# Shaping a nanobody against a Hyphomicrobiales transposase

The starting design is a nanobody (VHH) with no reliable modelled position on its target, a transposase from Hyphomicrobiales, or possibly one domain of it. Every structure and outcome here comes from a prediction model, and none from an experiment.

Target sequence: MKLLTKAQYDKLLENGRRQAPLKGTEGELDFAPVVKLFNAYGAGTWLLTELDPDEPDIAWALADLGMGCAEFGTISLSELASLRHPLGFTLIERDRSWEASAPVSAYIRASVEAGHIIDHLPAEQQSSQAL

Starting nanobody: QVQLVESGGGLVQPGGSLRLSCAASGFTISKFITSWVRQAPGEGFEWVSSIISSGATLDGDSAKGRFTTSRDDAKNTLYLQMSNLQPEDTGVYYCATTIFSISGGLKFSWGQGTQVTVSS

A model of the two together, with the target as the first chain:
Amino acid sequence: MKLLTKAQYDKLLENGRRQAPLKGTEGELDFAPVVKLFNAYGAGTWLLTELDPDEPDIAWALADLGMGCAEFGTISLSELASLRHPLGFTLIERDRSWEASAPVSAYIRASVEAGHIIDHLPAEQQSSQAL
Amino acid sequence: QVQLVESGGGLVQPGGSLRLSCAASGFTISKFITSWVRQAPGEGFEWVSSIISSGATLDGDSAKGRFTTSRDDAKNTLYLQMSNLQPEDTGVYYCATTIFSISGGLKFSWGQGTQVTVSS
Repeated sequence: MKLLTKAQYDKLLENGRRQAPLKGTEGELDFAPVVKLFNAYGAGTWLLTELDPDEPDIAWALADLGMGCAEFGTISLSELASLRHPLGFTLIERDRSWEASAPVSAYIRASVEAGHIIDHLPAEQQSSQAL
Repeated sequence: QVQLVESGGGLVQPGGSLRLSCAASGFTISKFITSWVRQAPGEGFEWVSSIISSGATLDGDSAKGRFTTSRDDAKNTLYLQMSNLQPEDTGVYYCATTIFSISGGLKFSWGQGTQVTVSS
């Protein structure tokens, strides 16, 4: 099972290409997350915004690993896809019904405050349009 | 800071029972998949059972009908109740969980193990 559809992969990669010249500047873009990945059997939730255009196995995501905090950082897609239970079933799935309603910064603020991912924002926390 | 400490092993006669404990610290055990695995002398690791975040259990062939896995969320502790033990159950028993590193890598965390010896 692939973690990403072609459309999701292409969008994440395009976001990464747009971001690359802006990284480390005040011009950094605030993308809406493109896809939610989650562990169906325990802790682990990721809201992905972009791929590294030079190494597109690496994604930027708001991550909640079940340790009492949420952080924005990187993760390897191939590492996530390889995670299995000893019975052989894969642990990480794509949420097929989830759609972002805000830029990732809104999710980050809510999630850092809560100490875990908030993946559904109340209307008052859905600020400016997603990029 | 993630730590798992197994205890409750010992010497028991065939047909006997033991209750193993795995005290977890540095994380909330009920949020993670946590497993019992064992290693007999001179052999590889064998998965025994898992408990998932919902509380449902998954049992390996060696555990079915004899071993019961449970979790006490208030004590942050995983248990393995073993009954009708046989010499082939001899080994070191570990509890293990998947912990995702803050730096983005994936890790299994394991305890030091507790020895179970089934012998007449």

Numbering is sequential along each chain, not by an antibody scheme. Each trial modifies the working design, meaning the best so far, and is compared with it. All substitutions are in the nanobody.

## The CDR loops

The first trial, Ser103→Thr in CDR3, lowers predicted affinity. Threonine adds a methyl group, but neither version has a dependable pose, so contacts cannot explain the difference.

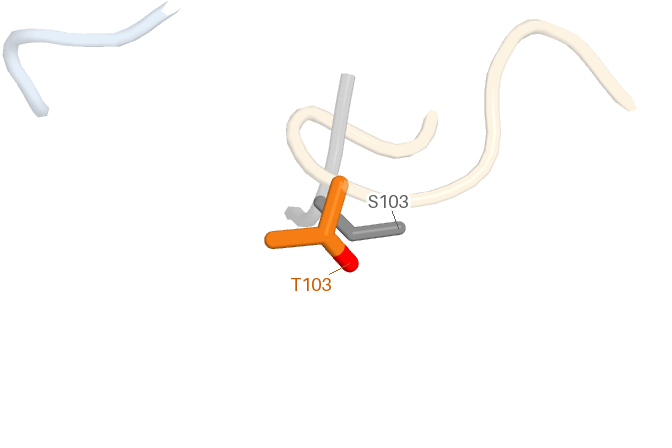
Ser103→Thr, with the old side chain gray and the new one orange; target residues are blue in close-ups, but none is near enough to appear here. Throughout, dashed lines are the polar contacts of just the one model drawn; the description keeps to bonds found in a majority of the models.

With Ser53→Lys in CDR2 and Ile99→Leu in CDR3, computed binding goes down. One adds a positive charge and the other moves a branch point, but the nanobody's placement remains too uncertain to blame either.

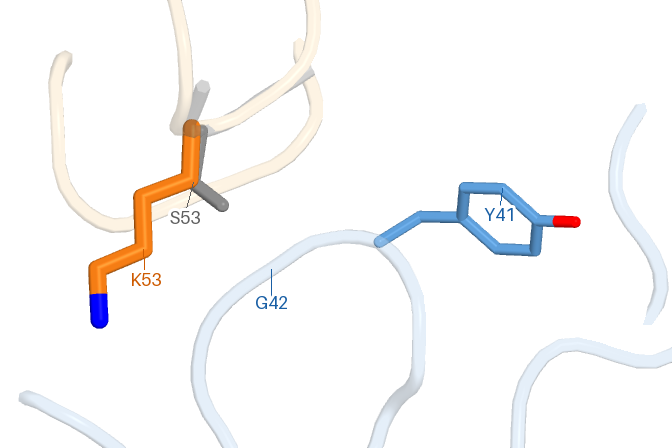
Ser53→Lys beside the target's Tyr41 and Gly42.

Combining Lys31→Phe and Phe32→Val in CDR1 with Ile99→Trp is predicted to weaken binding. This rearrangement of aromatic side chains also yields no trustworthy pose, and the starting sequence remains the working design.

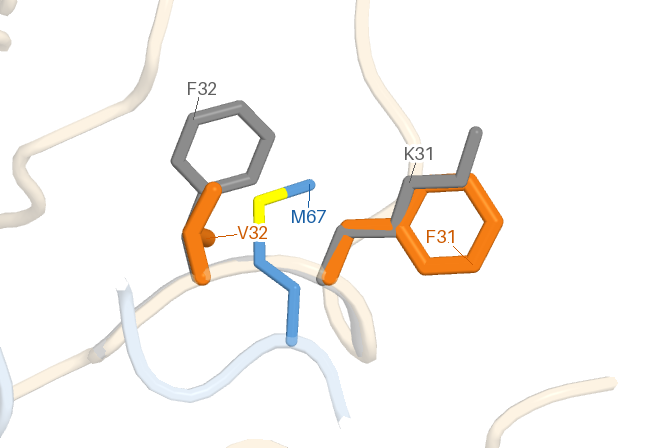
Lys31→Phe and Phe32→Val near the target's Met67, with the old binder laid onto the new pose.

With Ser53→Ala, Ile99→Phe and Ile102→Met, predicted affinity is far higher. The nanobody now settles into a defined position. Its Ala53 makes a backbone-to-backbone hydrogen bond with the target's Tyr41, while in CDR3, Phe99 rests on the target's Met67 and Met102 on its Glu71.

Aromatic rings pair well with methionine, and a flexible methionine can lie along a glutamate's nonpolar stem. Those are plausible contributions, but the credit cannot be divided. All three substitutions enter the working design.

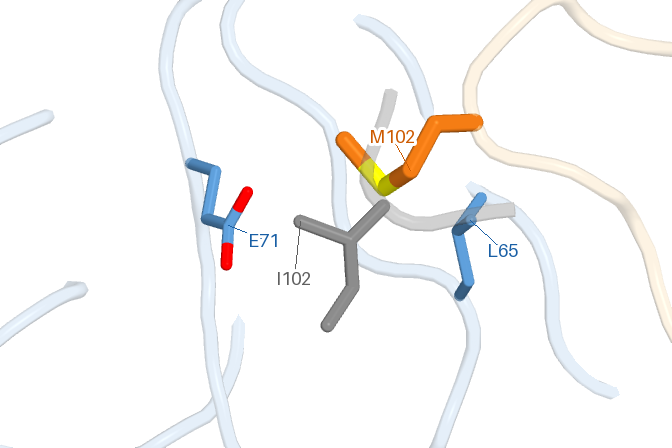
Ile102→Met with the target's Leu65 and Glu71.

## Around the target's His85 loop

Ser50→Tyr in CDR2 is predicted to diminish binding sharply. The serine only grazes the target's His85 and Leu87, and with tyrosine the defined pose disappears. Sparse contact need not mean spare room, and the ring is probably too large for this spot.

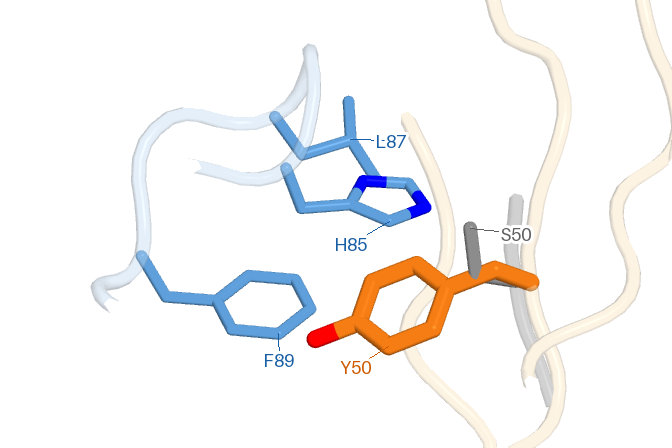
Ser50→Tyr near the target's His85, Leu87 and Phe89.

Predicted binding is much weaker with Ile33→Trp in CDR1. The isoleucine nestles against the target's Tyr41, His85 and Phe89, whereas the tryptophan variant cannot be placed reliably. A compact hydrophobic side chain seems to fit among these rings better than a broad, rigid indole.

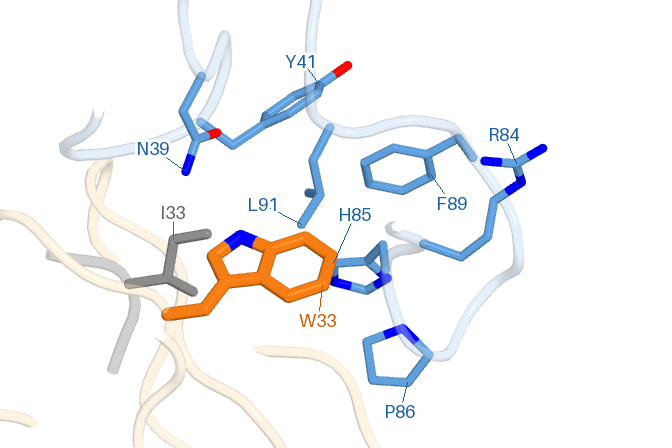
Ile33→Trp among target residues including Tyr41, His85 and Phe89.

Leu58→Phe in CDR2 lowers predicted affinity. Leucine lies against the target's Phe89, and phenylalanine keeps that contact while also reaching Leu87. Nearby, however, the nanobody's Ile33 trades the target's His85 and Phe89 for Leu91, and the hydrogen bond to His85 passes from the nanobody's Ser35 to its Ser50, which now also packs there. This reshuffling may cost more than the added contacts provide.

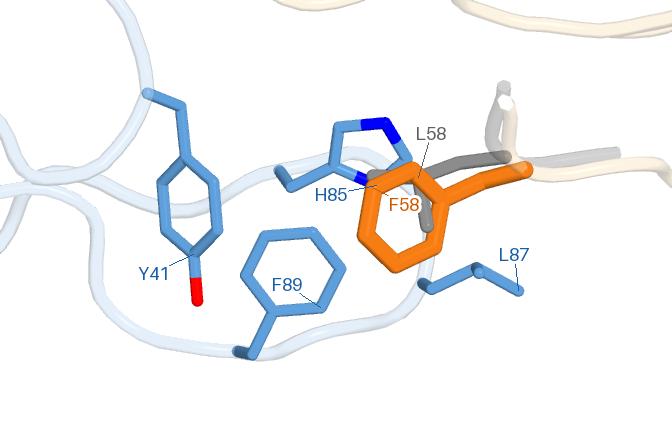
Leu58→Phe with the target's Tyr41, His85, Leu87 and Phe89.

Computed binding goes down steeply with Thr98→Tyr in CDR3. Threonine just brushes the target's His85, while tyrosine forms a hydrogen bond to the backbone of its Arg84, and the nanobody's Ser50 gains one to His85. Yet the nanobody's Ile33 again leaves the target's His85 and Phe89, and its Phe100 swaps the target's Asn39 for Leu80. The new bonds apparently cannot repay the disturbed packing. The working design keeps none of these larger side chains.

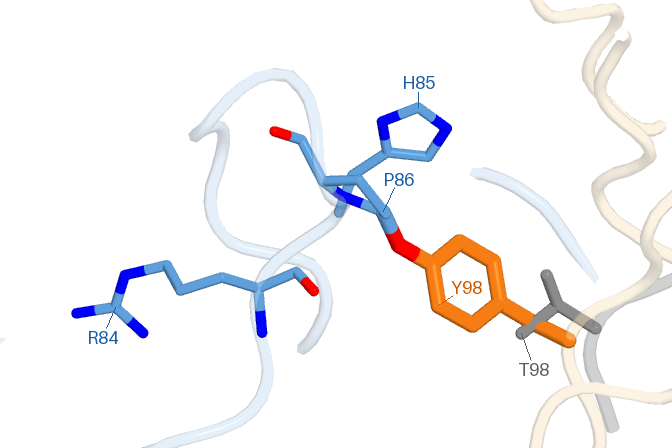
Thr98→Tyr beside the target's Arg84, His85 and Pro86.

## Around the target's Tyr41 and Ala43

Lys31→Ile in CDR1 is predicted to strengthen binding. The lysine's backbone already hydrogen-bonds to that of the target's Ala43. Isoleucine preserves this bond and adds packing against the target's Ala43 and Gly66. These small, uncharged residues offer a lysine no opposite charge, so a compact nonpolar group probably suits them better. Ile31 is carried forward.

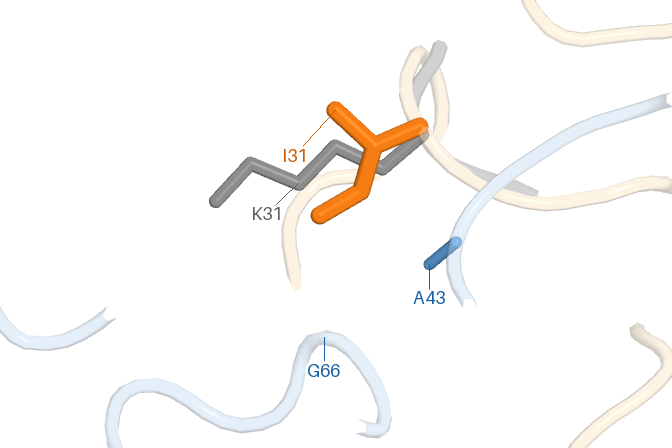
Lys31→Ile against the target's Ala43 and Gly66.

With Ile52→Gln and Ala53→Pro in CDR2, plus Ser103→Glu, predicted affinity is far lower. In the working design, Ile52 leans on the target's Tyr41, Ala53 bonds to that residue's backbone, and Ser103 bonds to the backbone of the target's Ser76. The variant has no dependable pose.

Any of the three could be responsible. Glutamine puts a polar group at a hydrophobic contact, proline restricts the backbone and lacks an amide hydrogen, and glutamate brings negative charge near the target's Glu79.

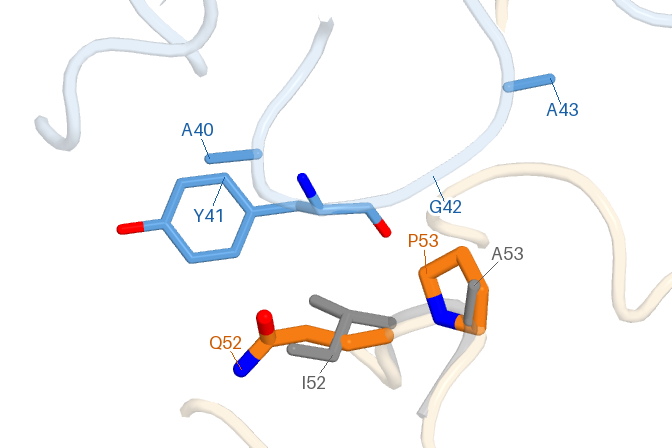
Ile52→Gln and Ala53→Pro near the target's Ala40, Tyr41, Gly42 and Ala43, with the variant laid onto the earlier design's pose.

## The CDR3 and CDR2 contact surfaces

Predicted binding is weaker with Ser103→Ile. Serine's backbone hydrogen bond to the target's Ser76 vanishes, and isoleucine finds no consistent partner. The neighbouring Met102 gains packing on the target's Ala63 and Leu65, which suggests that the loop shifts without making up for the lost bond.

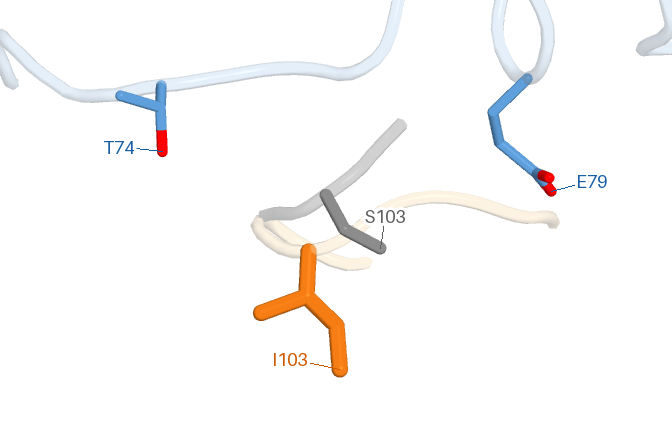
Ser103→Ile near the target's Thr74 and Glu79.

Together, Ile52→Val and Phe100→Ile are predicted to boost binding. Valine retains the contact with the target's Tyr41. Ile100 holds on to the target's Asn39, Trp46, Leu65 and Leu83 but gives up phenylalanine's contacts with Gly44 and Ile92, while the nanobody's Met102 picks up Leu65.

Smaller side chains may let the loops sit more comfortably on this largely hydrophobic surface, though neither substitution is tried alone. Both join the working design.

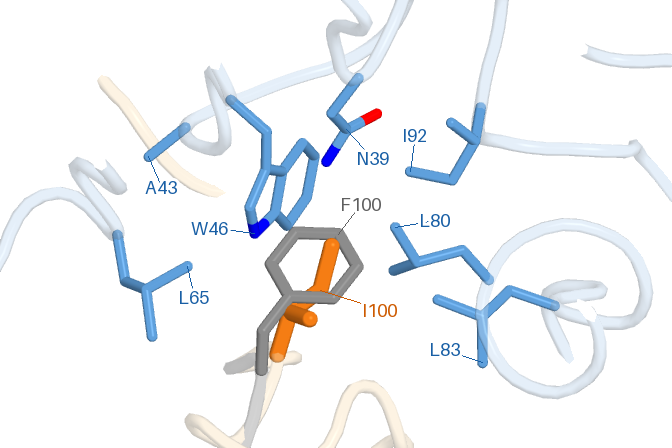
Phe100→Ile among target residues including Asn39, Trp46, Leu65 and Leu83.

Gly104→Ala in CDR3 leaves predicted affinity essentially unchanged. Glycine skims the target's Glu79, Leu80 and Leu83, whereas alanine packs against Ile75 and the helical Glu79 and Leu80. The contacts do not explain why this brings no gain, and the working design keeps glycine.

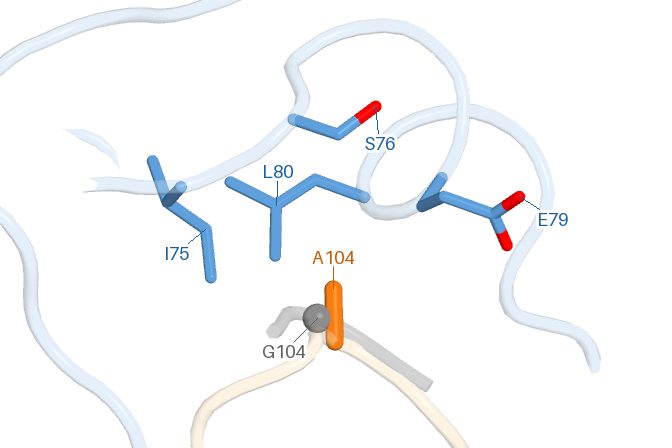
Gly104→Ala with the target's Ile75, Ser76, Glu79 and Leu80.

Computed binding stays about level when Leu58→Phe is paired with Ser103→Thr. Leu58 by now touches the target's Tyr41 as well as Phe89, and phenylalanine does the same, while the nanobody's Val52 gains contact with Phe89. Ser103 now only grazes the target's Ser76 and Glu79, and threonine adds just a faint touch on Ile75.

Each substitution lowered predicted affinity alone in an earlier design, so their effects may depend on the surrounding sequence or on each other. Neither is kept.

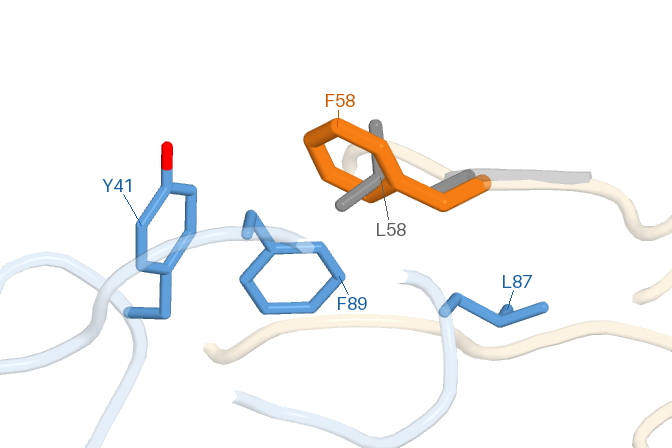
Leu58→Phe beside the target's Tyr41, Leu87 and Phe89.

The combination of Ser50→Glu, Ile100→Pro and Ser103→Thr is predicted to weaken binding greatly. The defined pose is lost, including Ile100's fit against the target's Asn39, Trp46, Leu65 and Leu83. Proline could distort CDR3, and glutamate could crowd the target's His85 and Leu87 with a charged group. These seem likelier causes than the threonine tolerated in the previous trial, but none is isolated.

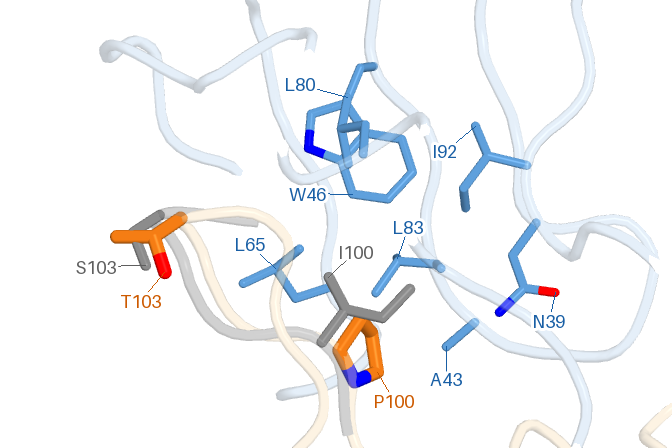
Ile100→Pro and Ser103→Thr, with target residues including Trp46, Leu65, Leu80 and Leu83.

With Ser50→Ala, predicted affinity is higher. Alanine touches the target's His85 and Leu87 as lightly as serine does, so the contacts offer no direct explanation. It may help to remove a poorly satisfied hydroxyl while staying small, which would fit the results with tyrosine and glutamate here. Ala50 enters the working design.

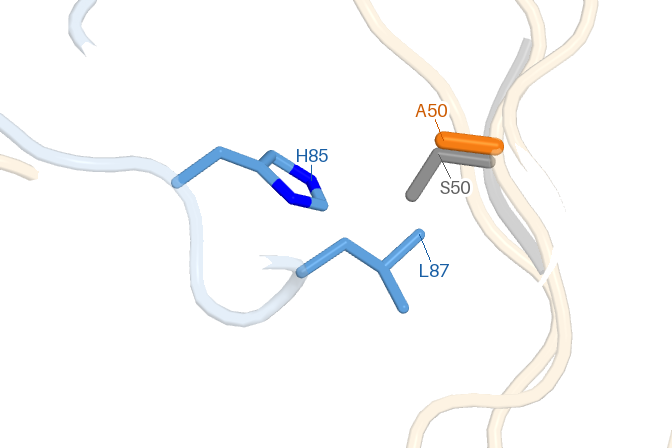
Ser50→Ala near the target's His85 and Leu87.

## The whole interface

The best design overall carries Lys31→Ile, Ser50→Ala, Ile52→Val, Ser53→Ala, Ile99→Phe, Phe100→Ile and Ile102→Met. Its predicted binding is far stronger than the starting design's, and its interface is modelled with confidence.

Final nanobody: QVQLVESGGGLVQPGGSLRLSCAASGFTISIFITSWVRQAPGEGFEWVSAIVASGATLDGDSAKGRFTTSRDDAKNTLYLQMSNLQPEDTGVYYCATTFISMSGGLKFSWGQGTQVTVSS

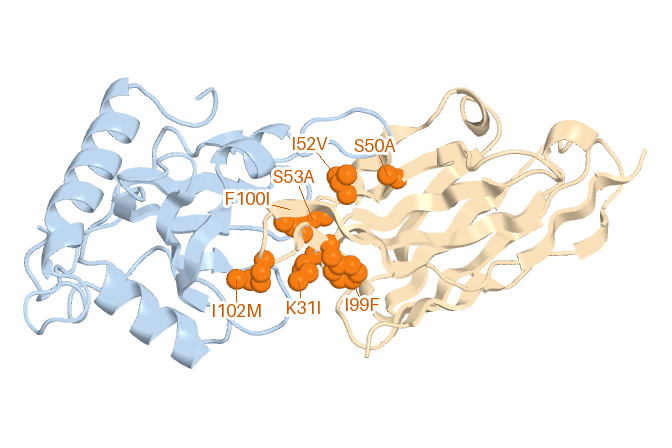
The final complex, with the target pale blue, the nanobody pale orange and side chains that differ from the start shown as orange spheres.

The predictions favor a mostly hydrophobic binding face, secured by backbone hydrogen bonds from the nanobody's Ile31 to the target's Ala43 and from its Ala53 to the target's Tyr41. Compact aliphatic side chains suit nanobody positions 31, 33, 52 and 58, which cover the target's Ala43, Gly66, Tyr41, His85 and Phe89. The nanobody's Phe32 and Phe99 both present rings to the target's Met67.

In CDR3, the favored design has Ile100 against the target's Trp46, Leu65 and Leu83, a flexible Met102 across Leu65 and Glu71, and a small Ser103. Beside the target's His85 loop, nanobody position 50 does best as alanine. Several residues that were never varied also meet this region: the nanobody's Ser35 hydrogen-bonds to the target's His85, its framework Trp47 covers His85, Pro86 and Leu87, its Leu106 meets Leu83 and Leu91, and its Phe108 rests on Pro86.

The predictions argue against large aromatics at nanobody positions 33, 50 and 98, and against isoleucine at 103. Prolines at 53 or 100, glutamates at 50 or 103 and glutamine at 52 are also suspect, though they appear only in combinations. Above all, the modelled outcomes favor preserving the snug fit around the target's Tyr41, His85 and Phe89 over adding contacts that disturb it.